Target, an Hsp20/alpha crystallin family protein from Atribacterota: MITMVIPRFDLWRDIADLQERVMRLLEESFPAYERKREVWIPPADVVENEKEIVVFFDLPGVDQKDVEISVSGDQVTVKGERKPLDGEARFLRQERIYGPFSRTFALRVPVDVDRVTATYRNGVLEIHLPKVEEQKARRIVIQES

Starting minibinder: SPGFLPTRAEAAELKRQYEGMERRLEAALADPSKLSPTRLRLIQEAHEEVAGWIEFFEREINA

Folding the sequences together gives this model.
């Protein structure tokens, strides 16, 4: 039997699932163990219709000023950070991941970078990447004069 | 085509985070007398899987 690590098509899920399994195992084995997620991979959808590509990110608790979006060539990159809580509060339970994240998605079609828009509402980042419009062929009428 | 493979920078960050998990698993294995045989085996298996992912991230960093 040949054994090798072969990433599934959704390797980001595999990465997050292993972290969850490790935390659960340590918590169950050591009652004083404090659960702490160390890998933050925000959930994302990438969808396409005839006019655009839309990227959705679930970023609850992330300040809009701490999110950076860049579109370069055939990629879109989203970087950001969920900052630690201010002040002297101590955690009684911590299930949210704090710290930086970075996700990059390949775009299979050219997008019009000058018309890219983004909105951030209710902790969801929504990026609209309009496709480059095809120019219509024109029938040129020869004028007789 | 899948646009979901980690970039070099993403792989470096994931490697660092997985190394944190590896250290916690190694600490648990440093005193196996506190673990049932079943729990010991599960922790050893998780440790091996984490180590495999660290190798994968390292290759992506150097690709």

All structures and binding effects described here were predicted by computation, and none was measured.

## Trial 1

What the binder mutations R39K and V50A did to predicted binding was reduce it. K39 kept the salt bridge to target E28 and added packing on L25, but A50 hardly reached target L18, which valine had covered. Binder W53 also lost L18, although M21 picked it up. Poorer burial of this leucine may have been the cost, and the starting design remained the parent sequence.

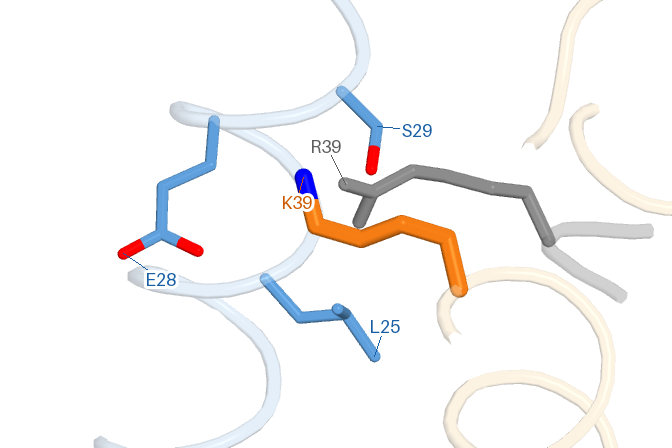
R39K beside target L25, E28 and S29, with the old side chain gray, the new one orange and target residues blue. In every panel, a dashed line is a polar contact in that particular model; the text counts only contacts that most of the models share.

## Trial 2

Q17A, Y18H and I43F together seemed not to matter for predicted binding. In the binder's first helix, A17 and H18 gave up hydrogen bonds to the target backbone at E38 and I15, and H18 lost packing on L18 and V39. In the second helix, F43 reached beyond target L25 to L26, S29 and F30. Gains and losses may have cancelled, and the parent sequence stayed.

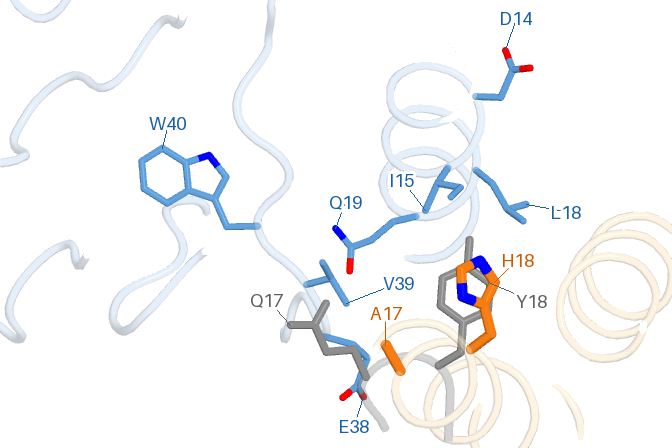
Y18H and Q17A near target I15, L18, E38 and V39.

## Trial 3

For E10R with R39A, the computed change in binding was a large decrease, and no reliable complex emerged. Binder E10 had packed on target W12 and R103 and hydrogen-bonded to the T104 backbone. Arginine there would put like charges close together, while alanine at 39 could not form the salt bridge to target E28. Both were discarded.

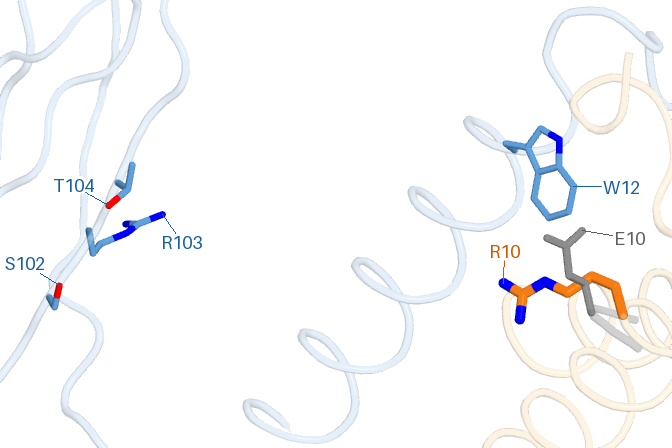
E10R with target W12, S102, R103 and T104.

## Trial 4

The G3M, R24H and A46Q variant was predicted to bind about as well as the parent sequence. M3 packed on target A106, and Q46 on R21, V22 and L25, where the small originals had made little contact. H24 lost the salt bridge to target E38 but also escaped the like charge of K36. The extra packing brought no net benefit, and nothing was carried forward.

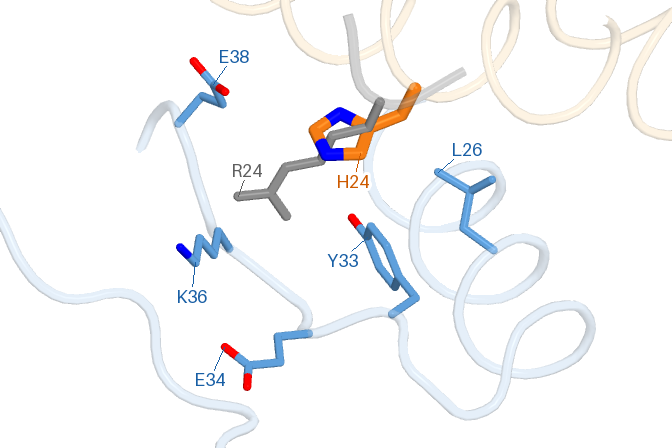
R24H among target L26, Y33, K36 and E38.

## Trial 5

With L5V, L25Y, L35W and R39D, the model anticipated much weaker binding and could not place the binder reliably. Binder L25 had packed on target V22 and L26, and L35 on F30, so larger rings may have crowded this surface. D39 would also face target E28 with a like charge, while the original L5 had only grazed the target. The set was dropped.

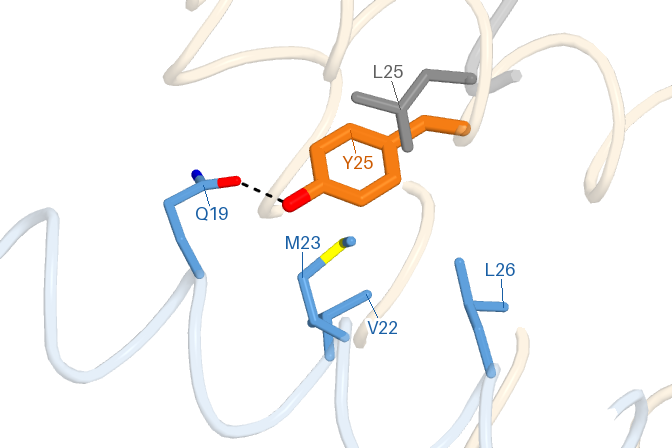
L25Y near target V22, M23 and L26.

## Trial 6

By the model's reckoning, the L14F, R24K and E49N variant was a weaker binder than the parent sequence, with an uncertain pose. Binder L14 had sat among target W12, I15 and V39, where a rigid ring may fit poorly. Asparagine at 49 could not keep the salt bridge to target R21, whereas K24 preserved its charge. None was retained.

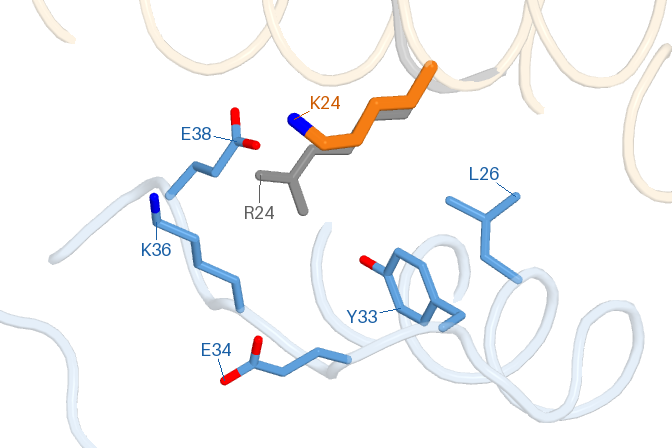
R24K, laid onto the earlier pose, near target Y33, K36 and E38.

## Trial 7

The effect of P6V, Q17T, M21F and I43F on predicted binding was to improve it greatly, and this variant became the parent sequence. F21 added target M23 to methionine's contacts with Q19 and V22, while F43 again spread across L25, L26, S29 and F30. Both rings thus covered more of a largely nonpolar target helix. T17 still packed on target E38 and V39, without glutamine's hydrogen bond.

V6 kept proline's contact with target W12, and neighbouring binder L5 gained a backbone hydrogen bond to W12 and packing on A106. Removing proline may have let this loop settle. No mutation could be credited alone, and I43F had already appeared in a neutral combination.

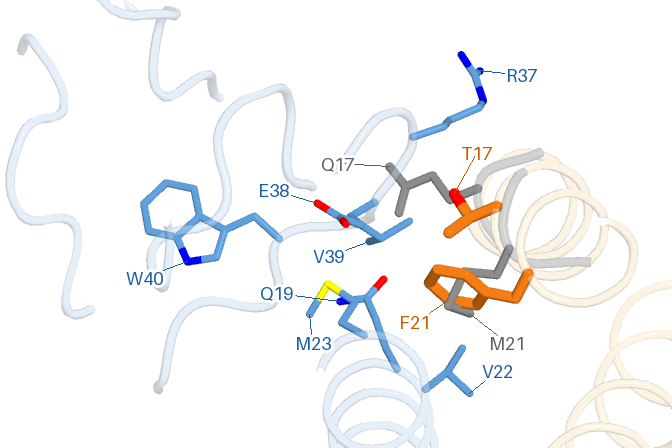
M21F and Q17T with target Q19, V22, M23, E38 and V39.

## Trial 8

A9E, K34R and W53F seemed to help predicted binding, and all were carried forward. E9 formed a salt bridge to target K79 where alanine had made no steady contact, a plausible source of the gain. R34 only brushed target F30. F53 kept tryptophan's contacts with target L11, D14, I15 and L18, suggesting that the smaller ring sufficed.

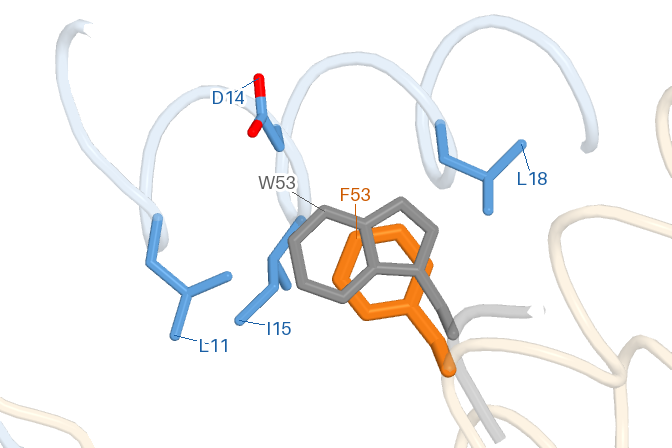
W53F against target L11, D14, I15 and L18.

## Trial 9

The predicted change for F4D, R24S, V50I and F57W was a steep decrease in binding. In the parent sequence, binder F4 lay against target A44, V46, F57, R103, T104 and F105, a mostly hydrophobic strand surface. Aspartate gained a salt bridge to R103 but abandoned most of that packing and came near the like charge of target D10.

S24 and W57 kept their predecessors' contacts and I50 added target V22, yet binder F53 lost L11, D14 and I15. The missing ring at 4 was a likely cause, and the variant was rejected.

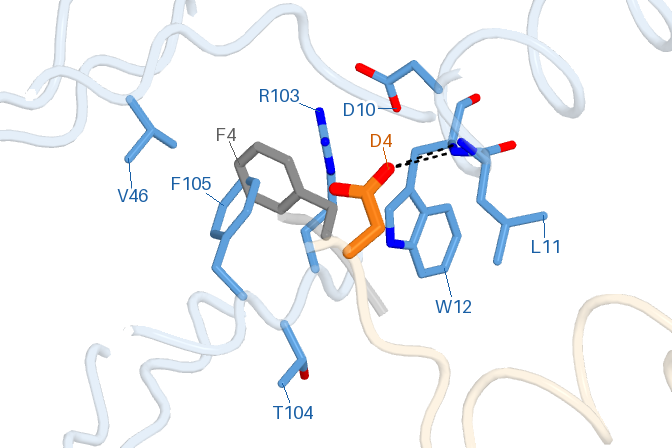
F4D with target D10, W12, V46, R103 and F105.

## Trial 10

The L5K, E49Y and V50F variant was expected to bind far less avidly than the parent sequence, and it yielded no dependable pose. Binder L5 had packed on target Q75 and A106, a site that may disfavor a charge. Y49 could not make the salt bridge to target R21, and two adjacent rings may have crowded L18. The parent sequence stood.

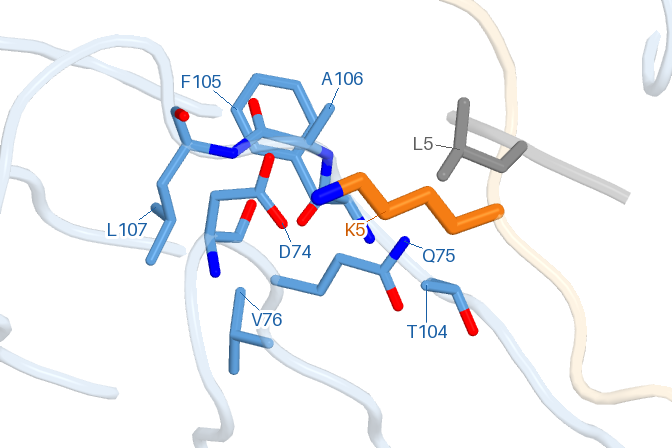
L5K, laid onto the earlier pose, near target Q75, T104 and A106.

## Trial 11

G3P, L5Y, L35N and A46I were projected to give much weaker binding, with no settled arrangement, and were set aside. Binder G3 and L5 had paired backbone to backbone with target A106 and T104, as a strand does at a sheet's edge. Proline lacks an amide hydrogen and restricts the backbone, so it may have disrupted that pairing. Binder L35 and A46 had made only marginal contact.

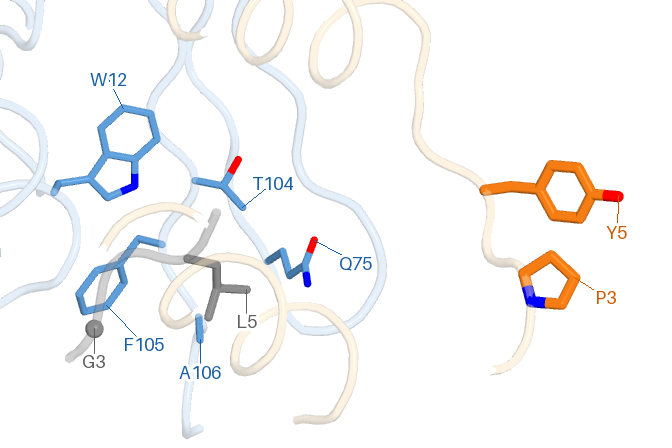
L5Y and G3P, laid onto the earlier pose, beside target Q75, T104, F105 and A106.

## Trial 12

The model rated the E10Y and F21V variant a far weaker binder and left its position unresolved. Binder E10 had hydrogen-bonded to target S102 and T104, which a bulky tyrosine would struggle to reproduce. Valine at 21 was probably too short to span target Q19, V22 and M23. Neither mutation was kept.

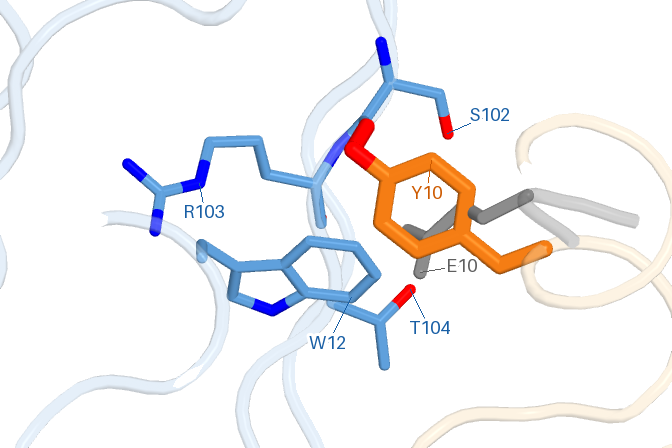
E10Y beside target W12, S102, R103 and T104.

## Trial 13

What F4Q, L14Y and R34H did to predicted binding was cut it sharply, leaving no trustworthy complex. Glutamine took away the binder's ring at the hydrophobic strand site, and tyrosine brought bulk and a hydroxyl to the space among target W12, I15 and V39. Binder R34 had little contact to lose. The parent sequence was unchanged.

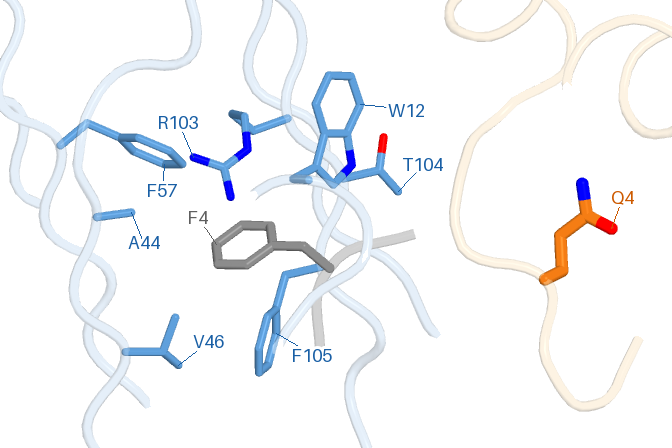
F4Q, laid onto the earlier pose, near target A44, V46, F57 and F105.

## Trial 14

F4L, L5E, V6M and L42S seemed to hurt predicted binding and were not adopted. Although hydrophobic, L4 only skimmed target Q75, F105 and A106, suggesting that this site needed phenylalanine's size or shape. E5 kept the backbone hydrogen bond to target W12 but lost the pairing with T104 and the packing on Q75 and A106. M6 still touched target L11 and W12, and S42 still touched L25.

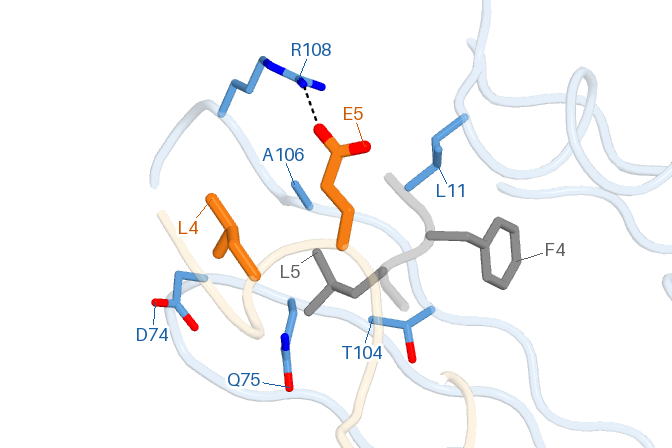
F4L and L5E near target Q75, T104 and A106, with the old binder laid onto the new pose.

## Trial 15

For P2M with Y18F, the computed change in binding was an increase, and the variant became the parent sequence. Proline had scarcely met the target, whereas the longer, flexible M2 packed on target I53, F105, L107 and R108. F18 lost tyrosine's hydrogen bond to the target I15 backbone but kept its packing on I15 and L18. The new burial at position 2 was the likelier explanation, though it was not tested alone.

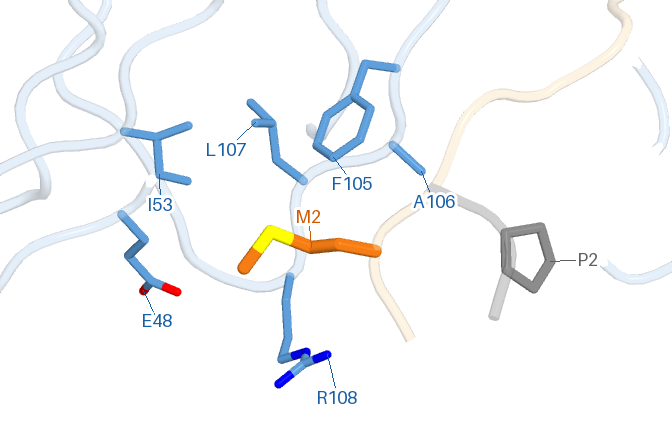
P2M against target I53, F105, L107 and R108, with the old binder laid onto the new pose.

## Trial 16

The R39V and F56E variant was predicted to bind far less tightly than the parent sequence, and no convincing pose was found. Valine could supply neither arginine's salt bridge to target E28 nor its hydrogen bond to S29. Glutamate put a charge where binder F56 had covered target L11. Both were discarded.

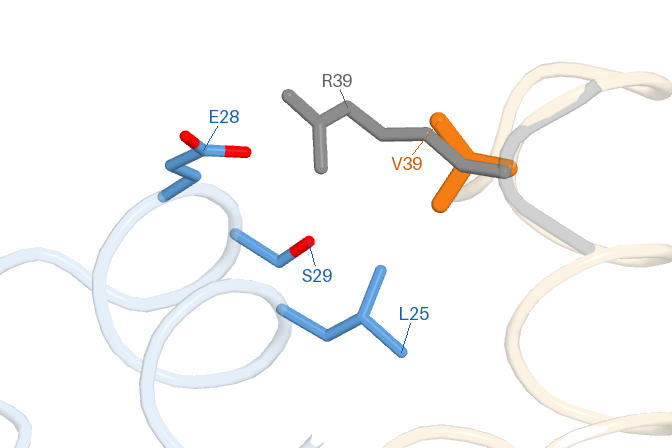
R39V, laid onto the earlier pose, near target L25, E28 and S29.

## Trial 17

With E10Y, L14H and T17S, much weaker binding was expected, and the binder's placement was uncertain. Tyrosine again replaced the glutamate that bonded to target S102 and T104. Histidine brought polarity to the nonpolar site at target W12, I15 and V39, and serine removed a methyl group near E38 and V39. The parent sequence was retained.

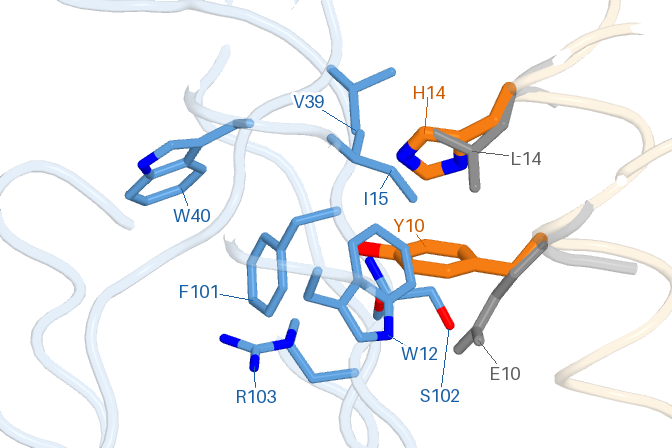
E10Y and L14H, laid onto the earlier pose, near target W12, I15, V39 and S102.

## Trial 18

By the model's reckoning, the F4R, V6L, E10H and L14Y variant was a far weaker binder, without a credible pose, and it was rejected. Arginine would bring a positive charge to the hydrophobic site beside target R103. Rings at binder positions 10 and 14 may have disturbed the fit around target W12, which V6 had also touched.

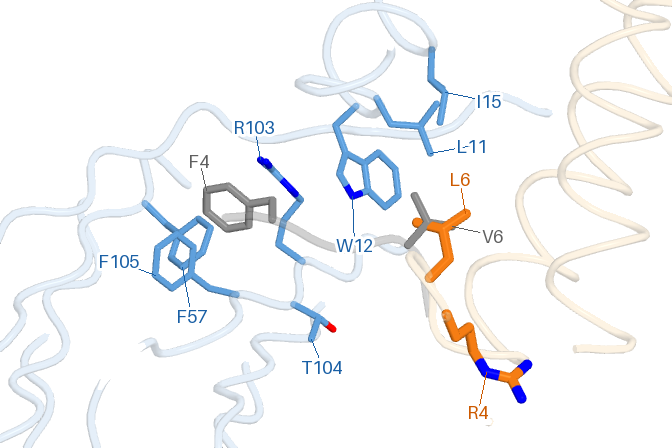
F4R and V6L, laid onto the earlier pose, near target L11, W12, R103 and F105.

## What the predictions favor

The best design came from trial 15 and carried P2M, P6V, A9E, Q17T, Y18F, M21F, K34R, I43F and W53F. Its interface was modelled with confidence, and its predicted binding was far better than at the start.

Final sequence: SMGFLVTREEAAELKRTFEGFERRLEAALADPSRLSPTRLRLFQEAHEEVAGFIEFFEREINA

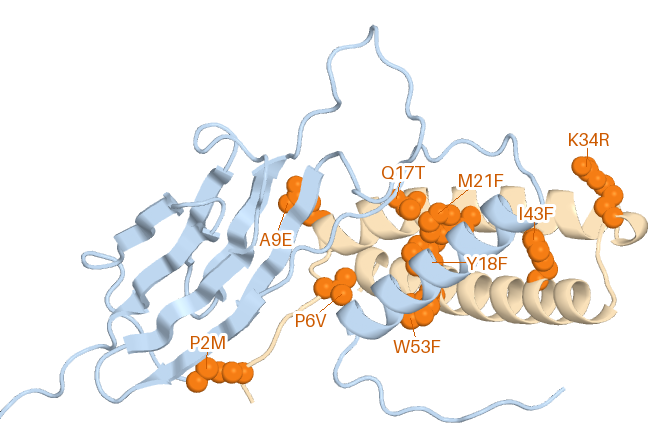
The final complex, with the target pale blue, the binder pale orange and side chains that differ from the start as orange spheres.

Along the target's strands, the predictions favor a binder loop with methionine at 2, phenylalanine at 4 and leucine at 5, its backbone free to pair with target T104 and A106. Near target W12, they favor a hydrogen-bonding glutamate at binder position 10 and leucine at 14. Along the target's helix, they favor phenylalanines at binder positions 18, 21, 43, 53 and 56, with valine at 50. Complementary charges completed the modelled interface, pairing binder E9, R39 and E49 with target K79, E28 and R21.

The predictions argue against smaller or polar residues at binder position 4, proline at 3, rings at 10 or 14, and removing the charge at 39 or 49. Every variant that altered position 4, 5, 10, 14, 39 or 50 fared worse, although mutations always came in groups, so each individual preference remains an inference.